# Reading a Nanobody Interface on an Imm33-like Domain

## The surface and the starting binder

The surface to be covered is mixed in character. Neighboring strands present two aromatic side chains with acidic residues close by, and loops at the edge add a proline, a histidine and further charged groups. It belongs to an Imm33-like domain-containing protein from bacteria, and the sequence shown may be only one domain of it. The binder is a nanobody, a single antibody domain that reaches its target mainly through three loops, CDR1 to CDR3.

Target sequence: MQDQQRAVCLQVGAPNVGCNLHQKVGISRNVKEGLRPLNGLRIQPEGDTTGWYIWAGEVFFEASDFFVPLHVVHLADWAPLVIPYLGLPPGWRFLLTEHYEDVWEDRELLKQVEKDLFRSVR

Starting binder sequence: QVQLVESGGGLVQAGGSLRLSCAASGITFSDSAMAWYRQDPGKQRALVARIRIRGRTNYDDSVKGRFTISRDNAKNTVHLQMNSLKPEDTAVYYCNAEDIYSGVQYWGQGTQVTVSS

Backbone model:
Amino acid sequence: MQDQQRAVCLQVGAPNVGCNLHQKVGISRNVKEGLRPLNGLRIQPEGDTTGWYIWAGEVFFEASDFFVPLHVVHLADWAPLVIPYLGLPPGWRFLLTEHYEDVWEDRELLKQVEKDLFRSVR
Amino acid sequence: QVQLVESGGGLVQAGGSLRLSCAASGITFSDSAMAWYRQDPGKQRALVARIRIRGRTNYDDSVKGRFTISRDNAKNTVHLQMNSLKPEDTAVYYCNAEDIYSGVQYWGQGTQVTVSS
Repeated sequence: MQDQQRAVCLQVGAPNVGCNLHQKVGISRNVKEGLRPLNGLRIQPEGDTTGWYIWAGEVFFEASDFFVPLHVVHLADWAPLVIPYLGLPPGWRFLLTEHYEDVWEDRELLKQVEKDLFRSVR
Repeated sequence: QVQLVESGGGLVQAGGSLRLSCAASGITFSDSAMAWYRQDPGKQRALVARIRIRGRTNYDDSVKGRFTISRDNAKNTVHLQMNSLKPEDTAVYYCNAEDIYSGVQYWGQGTQVTVSS
């Protein structure tokens, strides 16, 4: 897993900042249902979070319970496809299916204070 | 019905340039990753360049710095600007579209590029 994270970061020219297995991501329940595409974005970590927020579909909802907390160590049970991308730093995003991969920097993520919809994960 | 129609191939001297174009119809172009592949006789098609729906590109090492892939979502076209052409660039070039949700791929009929020394 760590070798894959290094490879992705190198390929896109991003530093590999790692992802602590004992910290949390925010993840929507529809990820475990097998829905696609898988989206992820990383904001600045706060508290026990990695800063990762992961959902299935093109958009996420701003309901306070849309994202639930999940420790990184359990993420392979929900979405093994995302594991190689977790080393990307805050300000990065991915969009994945079994057949497609895109990874890009979205610097607007670095300007925003964490919104209320991410609060339930902390 | 899906159609990918390549144009712009031909014969050119080494050091010259060509611009390949591919017009797509019958697909949701904005949901498609687009690519150019090449095929040498008796070999499988090989990726030359790919452009993703948000414009991120990747290239085969042999063409980096010489070829540029671009897309125009308003016109449903993808282009390959081929500069500093070499005889080893001689091949049939194929337009490829891949739907990012289903993974279904579509192919054009190909356009010949021949680079003379």

Residues are numbered sequentially along each chain, not by an antibody scheme. Everything below, structures and changes in binding alike, comes from a computational model that scores predicted interfaces; nothing has been measured.

In the starting model, the target's Tyr100 is the center of the site. The binder's Ala33 (CDR1), Arg52 (CDR2) and Ile100 (CDR3) all pack against it. Arg52 also packs on the target's Asp102 and hydrogen-bonds to the backbone of Glu101. Elsewhere in CDR2, Arg54 lies on the target's Trp104 and Arg56 forms a salt bridge with Glu101. In CDR3, the backbone of Ile100 hydrogen-bonds to Thr97, and Tyr101 packs on Pro37.

## Arginine 56 to isoleucine, tyrosine 101 to valine

This candidate changes CDR2 and CDR3 together. The binder with both swaps is a weaker predicted hit than the best design so far, which here is the starting binder, and it is set aside. Arg56 had its salt bridge with the target's Glu101, and Tyr101 its packing on Pro37. The model places neither replacement with confidence. Isoleucine has no charge to offer Glu101, which probably hurts, but the two swaps cannot be judged separately.

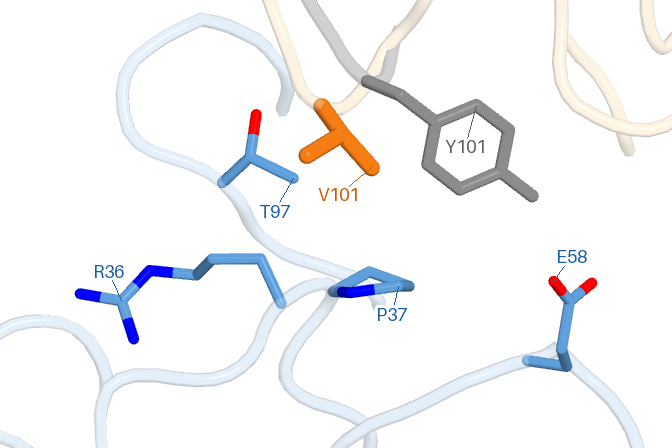
Close-up of tyrosine 101 to valine, with the old side chain in gray, the new one in orange and the target's Arg36, Pro37, Glu58 and Thr97 in blue. Throughout, dashed lines are the polar contacts of just the one model drawn; the text counts only contacts that most of the models share.

## Arginine 56 to lysine

Here CDR2 position 56 changes alone. Taken alone, the lysine variant is predicted to bind the target about as tightly as the best design so far, which stays in place. The salt bridge to the target's Glu101 gives way to a hydrogen bond from Lys56 to the backbone of Val103, while the neighboring Ile53 now packs on Tyr100. Lysine keeps the positive charge, which likely explains why so little is lost.

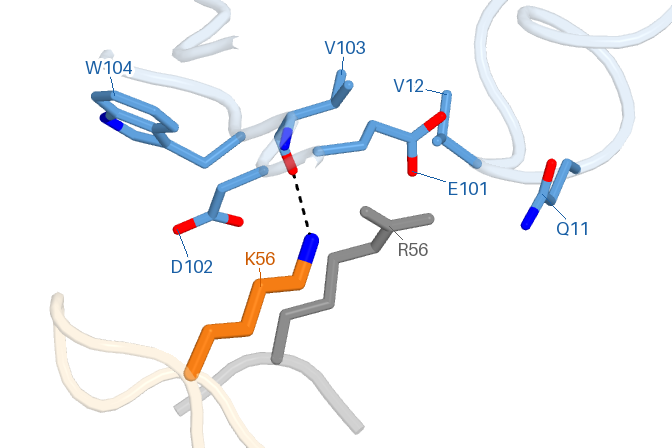
Close-up of arginine 56 to lysine, with the target's Glu101, Asp102, Val103 and Trp104 among the residues drawn.

## Serine 102 to arginine

Ser102 sits in CDR3, near the target's His99. The swap to arginine presumably makes the binder on par with the best design so far, by the model's estimate, and is not carried forward. Serine made only marginal contact with His99, and the arginine finds no lasting partner on the target. With so little contact to lose, a neutral result is unsurprising.

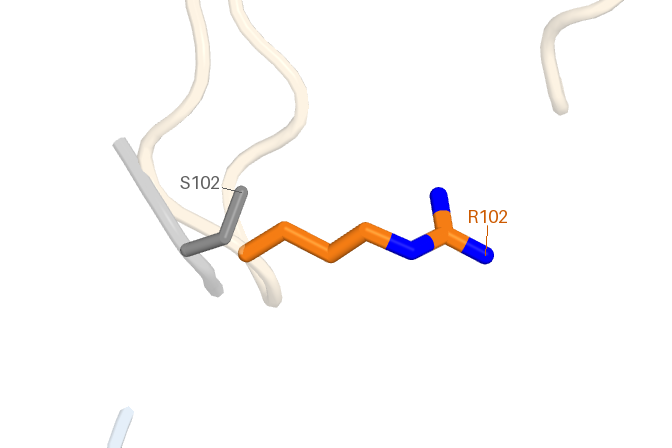
Close-up of serine 102 to arginine, with the old binder laid onto the new pose; no target residue is close enough to be drawn.

## Arginine 56 to tyrosine, glycine 103 to serine

One swap is in CDR2, the other in CDR3. The predicted outcome of the pair is a loss of binding to the target, so the best design so far is unchanged. Arg56 gives up its salt bridge with the target's Glu101, and Gly103 had only grazed His99; neither new side chain is placed reliably. Tyrosine is uncharged and cannot replace the salt bridge, a plausible cause, though serine 103 may share the blame.

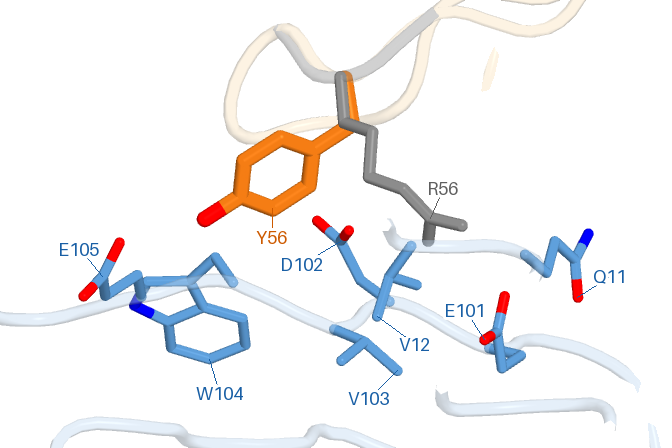
Close-up of arginine 56 to tyrosine, with the variant laid onto the earlier design's pose and the target's Glu101, Asp102, Val103 and Trp104 among the residues drawn.

## Arginine 56 to tryptophan

Position 56 changes alone again, this time to a large aromatic. Computed for tryptophan 56: weaker binding to the target, and the swap is dropped. The salt bridge to the target's Glu101 is gone, and the model finds no dependable position for the new ring. Since lysine held level here and tryptophan does not, positive charge seems to matter more than bulk at this position.

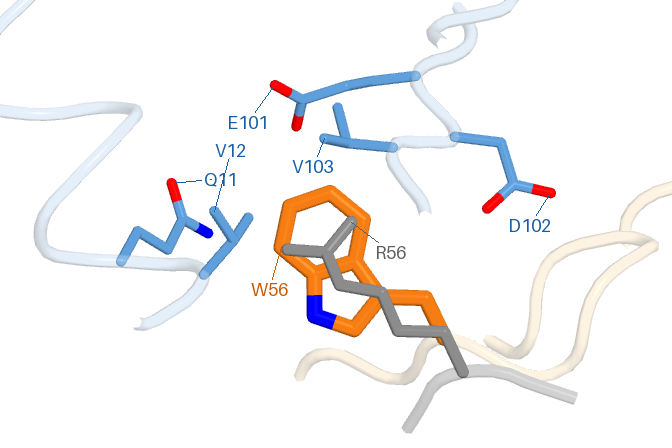
Close-up of arginine 56 to tryptophan, with the target's Glu101, Asp102 and Val103 among the residues drawn.

## Isoleucine 53 to tryptophan, tyrosine 101 to arginine

This candidate enlarges a CDR2 side chain and puts a charge into CDR3. The binder with both swaps is predicted to be a weaker hit than the best design so far, which remains the starting binder. Ile53 had only brushed the target's Tyr100, while Tyr101 packed on Pro37. Neither replacement settles into a trusted position. Arginine 101 would bring positive charge near the target's own Arg36, a possible source of repulsion, but tryptophan 53 could equally be at fault.

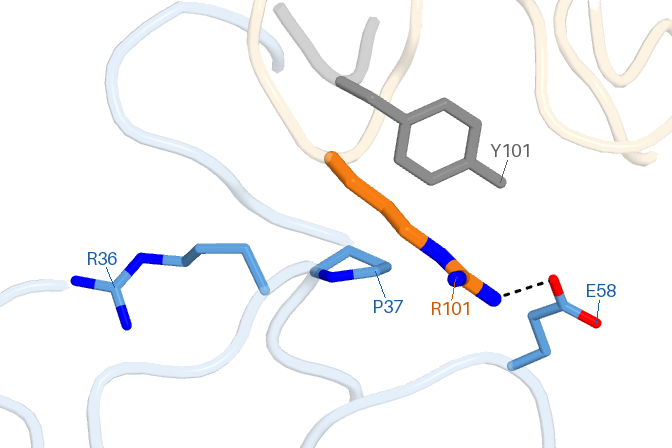
Close-up of tyrosine 101 to arginine, with the target's Arg36, Pro37 and Glu58 drawn.

## Arginine 52 to serine, tyrosine 101 to glycine

Both swaps replace a large side chain with a small one, in CDR2 and CDR3. Together they may well make the binder hold the target less tightly than the best design so far, the model suggests, and they are not kept. Arg52 had packed on the target's Tyr100 and Asp102 and hydrogen-bonded to the backbone of Glu101; Tyr101 had covered Pro37. The new residues have no reliable placement. Glycine has no side chain with which to cover Pro37, which may account for some of the loss, but the share due to serine 52 is unknown.

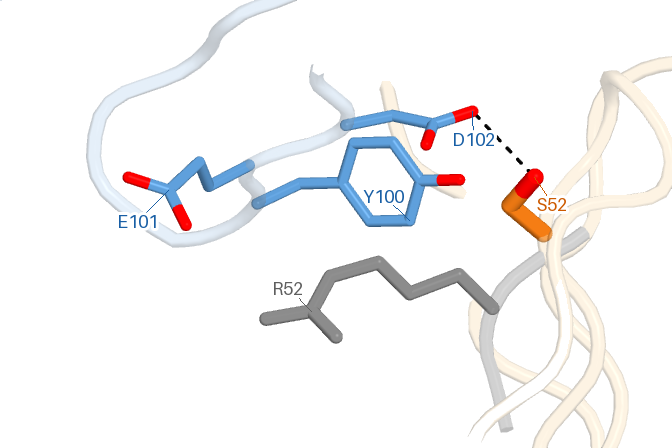
Close-up of arginine 52 to serine, with the target's Tyr100, Glu101 and Asp102 drawn.

## Isoleucine 53 to valine, arginine 54 to serine

Two nearby CDR2 residues both become smaller. The pair presumably leaves the binder on par with the best design so far, as modelled, and neither swap is adopted. Valine 53 brushes the target's Tyr100 just as isoleucine did. Arg54 loses its packing on Trp104, and serine merely grazes Asp102. Valine is a close hydrophobic relative of isoleucine, so its neutrality makes sense; why losing the arginine costs nothing here is not evident from the contacts.

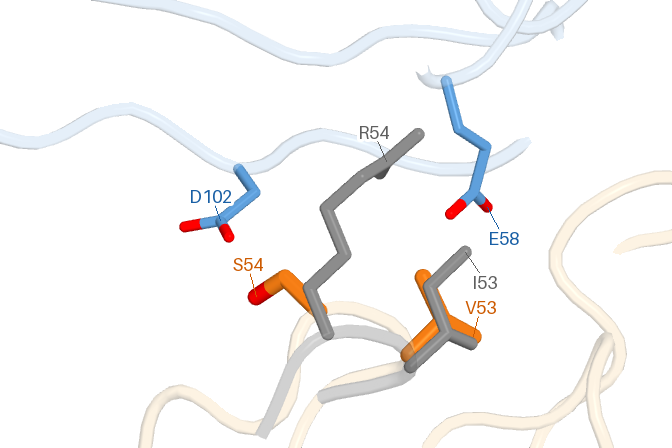
Close-up of arginine 54 to serine and isoleucine 53 to valine, with the old binder laid onto the new pose and the target's Glu58 and Asp102 drawn.

## Arginine 52 to glycine

Position 52 in CDR2 now loses its side chain entirely, with no other swap. The predicted outcome is a large gain in binding to the target, and this candidate becomes the best design so far. On paper it gives up a good deal: the packing on the target's Tyr100 and Asp102 and the hydrogen bond to the Glu101 backbone. Glycine only skims Tyr100, but Ile53 now packs there. Clearing away the bulky arginine may let its neighbors fit better. The Ile53 contact cannot be the whole story, since it also appeared with lysine 56, without a gain.

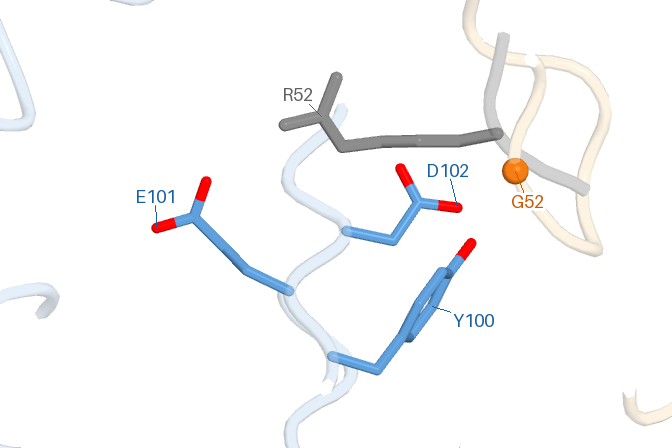
Close-up of arginine 52 to glycine, with the target's Tyr100, Glu101 and Asp102 drawn.

## Arginine 54 to lysine, isoleucine 100 to leucine

Both swaps are conservative, one in CDR2 and one in CDR3, and both are made on the glycine 52 design. Computed for the pair: much weaker binding to the target, so neither is carried forward. In the glycine 52 model, Arg54 forms a salt bridge with the target's Asp102 and packs on Trp104, while Ile100 packs on Tyr100 and its backbone hydrogen-bonds to Thr97. Neither new side chain is placed with confidence. Leucine is as greasy as isoleucine but differently branched, so shape may matter at position 100, though lysine 54 clouds the reading.

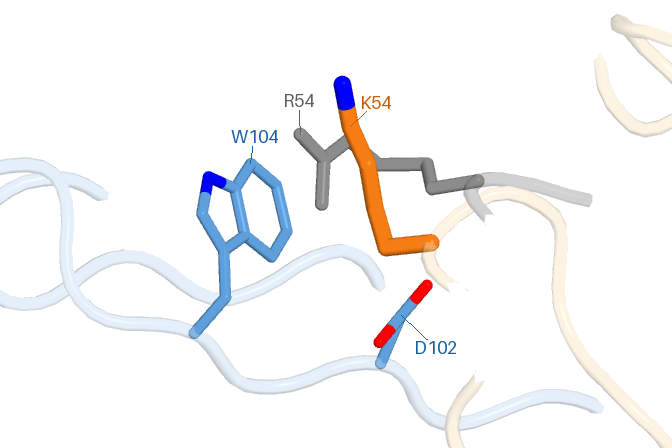
Close-up of arginine 54 to lysine, with the target's Asp102 and Trp104 drawn.

## Isoleucine 100 to asparagine

This time CDR3 position 100 changes alone, from hydrophobic to polar. The binder with asparagine 100 is a far weaker predicted hit than the best design so far, and the glycine 52 design stands. Ile100 had packed on the target's Tyr100 and used its backbone to hydrogen-bond to Thr97; the model has no firm position for asparagine. A polar side chain is probably a poor substitute for a greasy one against this aromatic ring.

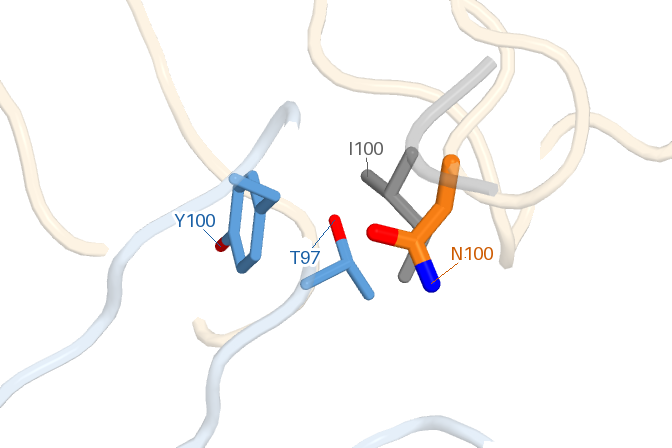
Close-up of isoleucine 100 to asparagine, with the variant laid onto the earlier design's pose and the target's Thr97 and Tyr100 drawn.

## Serine 102 to threonine

Position 102 in CDR3 gains a single methyl group. Taken alone, threonine 102 may well bind the target as tightly as the best design so far, according to the model, and it is not adopted. Both the old and the new side chain touch the target's His99 only lightly. Threonine is a small, polar relative of serine, so little change is expected.

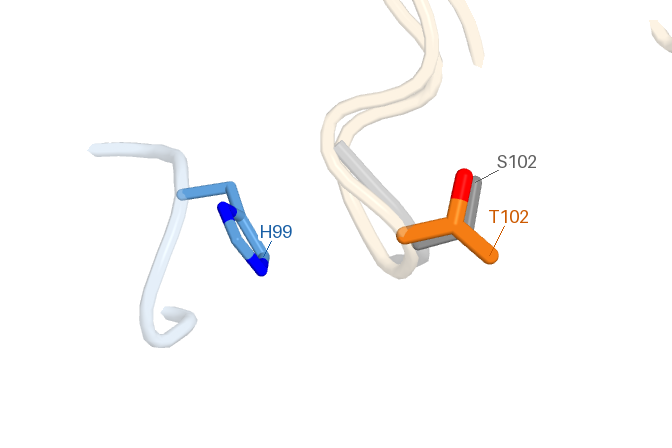
Close-up of serine 102 to threonine, with the target's His99 drawn.

## Isoleucine 53 to aspartate, tyrosine 101 to glutamate

Both swaps introduce a negative charge, in CDR2 and CDR3. By prediction, they make the binder far inferior to the best design so far, and both are discarded. Ile53 had packed on the target's Leu95 and Tyr100, with a backbone hydrogen bond to Tyr100; Tyr101 had packed on Arg36, Pro37 and Thr97. Neither acid is placed reliably. Aspartate is a likely misfit against the hydrophobic Leu95, but the two losses cannot be separated.

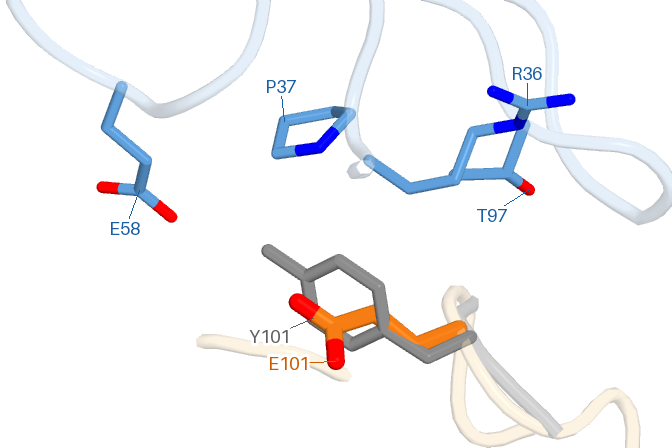
Close-up of tyrosine 101 to glutamate, with the variant laid onto the earlier design's pose and the target's Arg36, Pro37, Glu58 and Thr97 drawn.

## Alanine 33 to proline

Ala33 is the CDR1 residue facing the target's Tyr100. The predicted outcome of proline here is a large loss of binding to the target, leaving the best design so far as it was. Yet both residues pack on Tyr100, so the contacts do not explain the drop. Proline is rigid and may strain the loop, but that remains a guess.

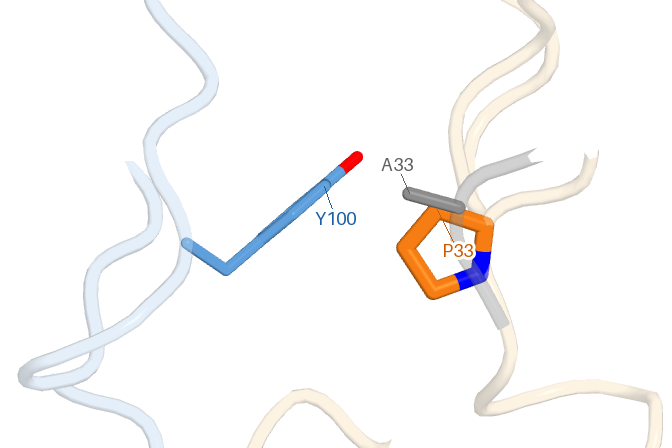
Close-up of alanine 33 to proline, with the target's Tyr100 drawn.

## Isoleucine 100 to valine

Position 100 loses just one carbon. Computed for valine 100: weaker binding to the target, and isoleucine is retained. The listed contacts are the same before and after, with packing on the target's Tyr100 and a backbone hydrogen bond to Thr97. The smaller side chain may simply fill the space less well.

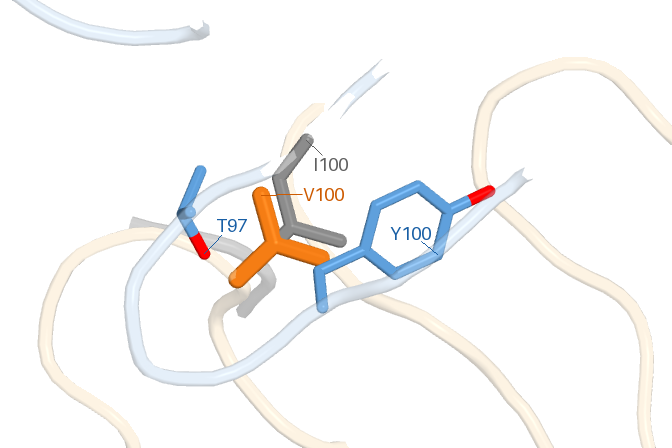
Close-up of isoleucine 100 to valine, with the target's Thr97 and Tyr100 drawn.

## Isoleucine 53 to threonine, isoleucine 100 to valine

Valine 100 returns, now joined by a swap in CDR2. The binder with both is predicted to be a far weaker hit than the best design so far, and it goes no further. Confidence in the placement of both residues is lost, along with Ile53's packing on the target's Leu95 and Tyr100. Valine 100 alone cost less, so threonine 53 probably adds to the damage, perhaps because it is more polar.

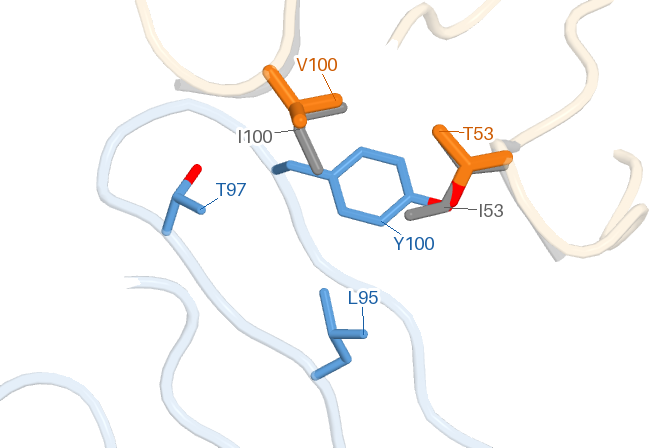
Close-up of isoleucine 100 to valine and isoleucine 53 to threonine, with the variant laid onto the earlier design's pose and the target's Leu95, Thr97 and Tyr100 drawn.

## Arginine 56 to lysine, glycine 103 to serine

Lysine 56 also returns, paired with serine 103 in CDR3. Together they may well bind the target far less tightly than the best design so far, the model indicates, and both are rejected. Lysine 56 still meets the acidic patch, pairing with the target's Glu101 where Arg56 paired with Asp102. The losses lie elsewhere: Ile53 leaves Tyr100, and Ile100 drops its backbone hydrogen bond to Thr97. Lysine alone was neutral in the starting binder, so serine 103 is a suspect, but the background has changed and it was never tested alone.

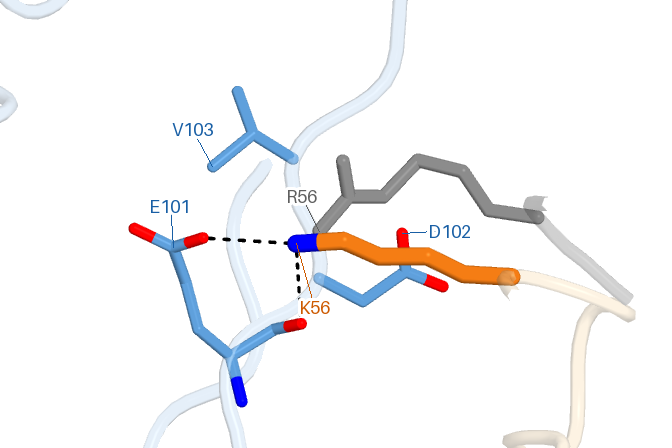
Close-up of arginine 56 to lysine, with the target's Glu101, Asp102 and Val103 drawn.

## Glutamate 98 to methionine, tyrosine 101 to isoleucine

Two CDR3 residues become hydrophobic and aliphatic. The pair presumably makes the binder superior to the best design so far, on the model's reckoning, and both swaps are carried forward with glycine 52. Glu98 had hardly met the target's His99, whereas methionine 98 packs on both His99 and Tyr100. Isoleucine 101 keeps the contact with Arg36 but gives up those with Pro37 and Thr97. Methionine's greasy, flexible chain suits aromatic neighbors, a likely contribution, though the gain belongs to the pair.

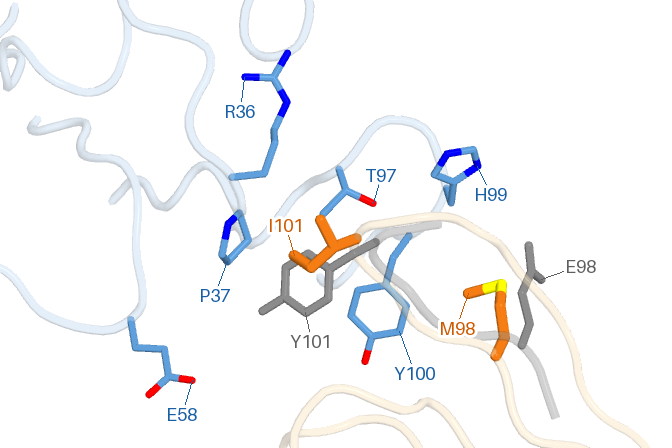
Close-up of tyrosine 101 to isoleucine and glutamate 98 to methionine, with the target's Arg36, Pro37, Glu58, Thr97, His99 and Tyr100 drawn.

## Arginine 54 to isoleucine, serine 102 to tyrosine

One swap removes a CDR2 charge; the other puts a large ring into CDR3. The predicted outcome is a loss of binding to the target, and neither is kept. Isoleucine 54 still packs on the target's Asp102 and Trp104 but cannot form arginine's salt bridge with Asp102. Position 102 keeps its backbone hydrogen bond to His99, while methionine 98 no longer packs on that residue. The missing charge is a reasonable explanation, but tyrosine 102 may also contribute.

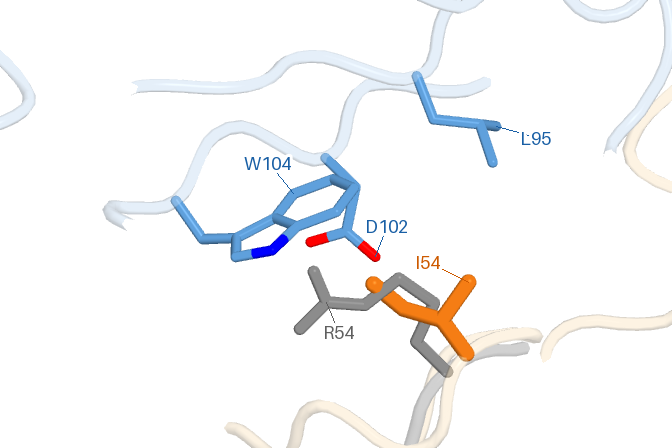
Close-up of arginine 54 to isoleucine, with the target's Leu95, Asp102 and Trp104 drawn.

## The best design overall

The best design overall carries glycine 52, methionine 98 and isoleucine 101. It is predicted to bind far better than the starting binder, and the model has moderate confidence in its interface.

Final binder sequence: QVQLVESGGGLVQAGGSLRLSCAASGITFSDSAMAWYRQDPGKQRALVARIGIRGRTNYDDSVKGRFTISRDNAKNTVHLQMNSLKPEDTAVYYCNAMDIISGVQYWGQGTQVTVSS

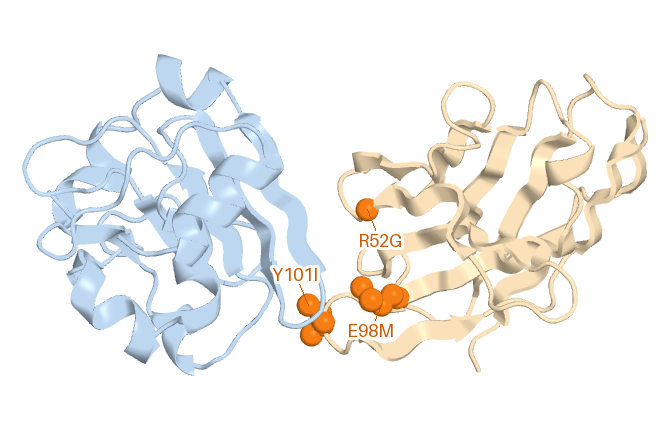
The whole final complex, with the target in pale blue, the binder in pale orange and the side chains that differ from the start shown as orange spheres.

## What this target wants from a binder

The predictions favor a greasy center flanked by positive charge. Around the target's Tyr100, position 100 wants isoleucine: valine is weaker, asparagine much weaker, and leucine failed in a pair. Position 53 also favors a hydrophobic side chain of modest size. Valine was tolerated there alongside another swap, while tryptophan, aspartate and threonine appeared only in losing pairs. Position 33 favors alanine over proline.

Facing the target's acidic Glu101 and Asp102, position 56 wants a positive charge. Arginine serves well, lysine matched it in the starting binder, and uncharged replacements all accompanied losses. Arginine also looks the safer choice at position 54, with less certainty: serine was tolerated in the starting binder, and the later losses with lysine and isoleucine came in pairs. More arginine is not always better, however. At position 52, glycine is strongly favored over arginine, despite making fewer contacts itself.

Along CDR3, methionine 98 and isoleucine 101 are favored together, with their separate shares unknown. Valine, arginine, glycine and glutamate at position 101 all featured in losing pairs. Position 102 is permissive toward small residues, and arginine was neutral there in the starting binder. Glycine 103 is best left alone, since serine there appeared only in losing pairs. One feature remains untested: the binder's Asp31 lies close to the target's Glu58, and two like charges so near each other may be a weakness.

The predictions therefore advise against polar or acidic side chains facing Tyr100, against losing the positive charge at position 56, and against judging a swap by its contact list alone. Proline 33 and valine 100 kept their listed contacts and still lost ground, while glycine 52 gave contacts up and gained.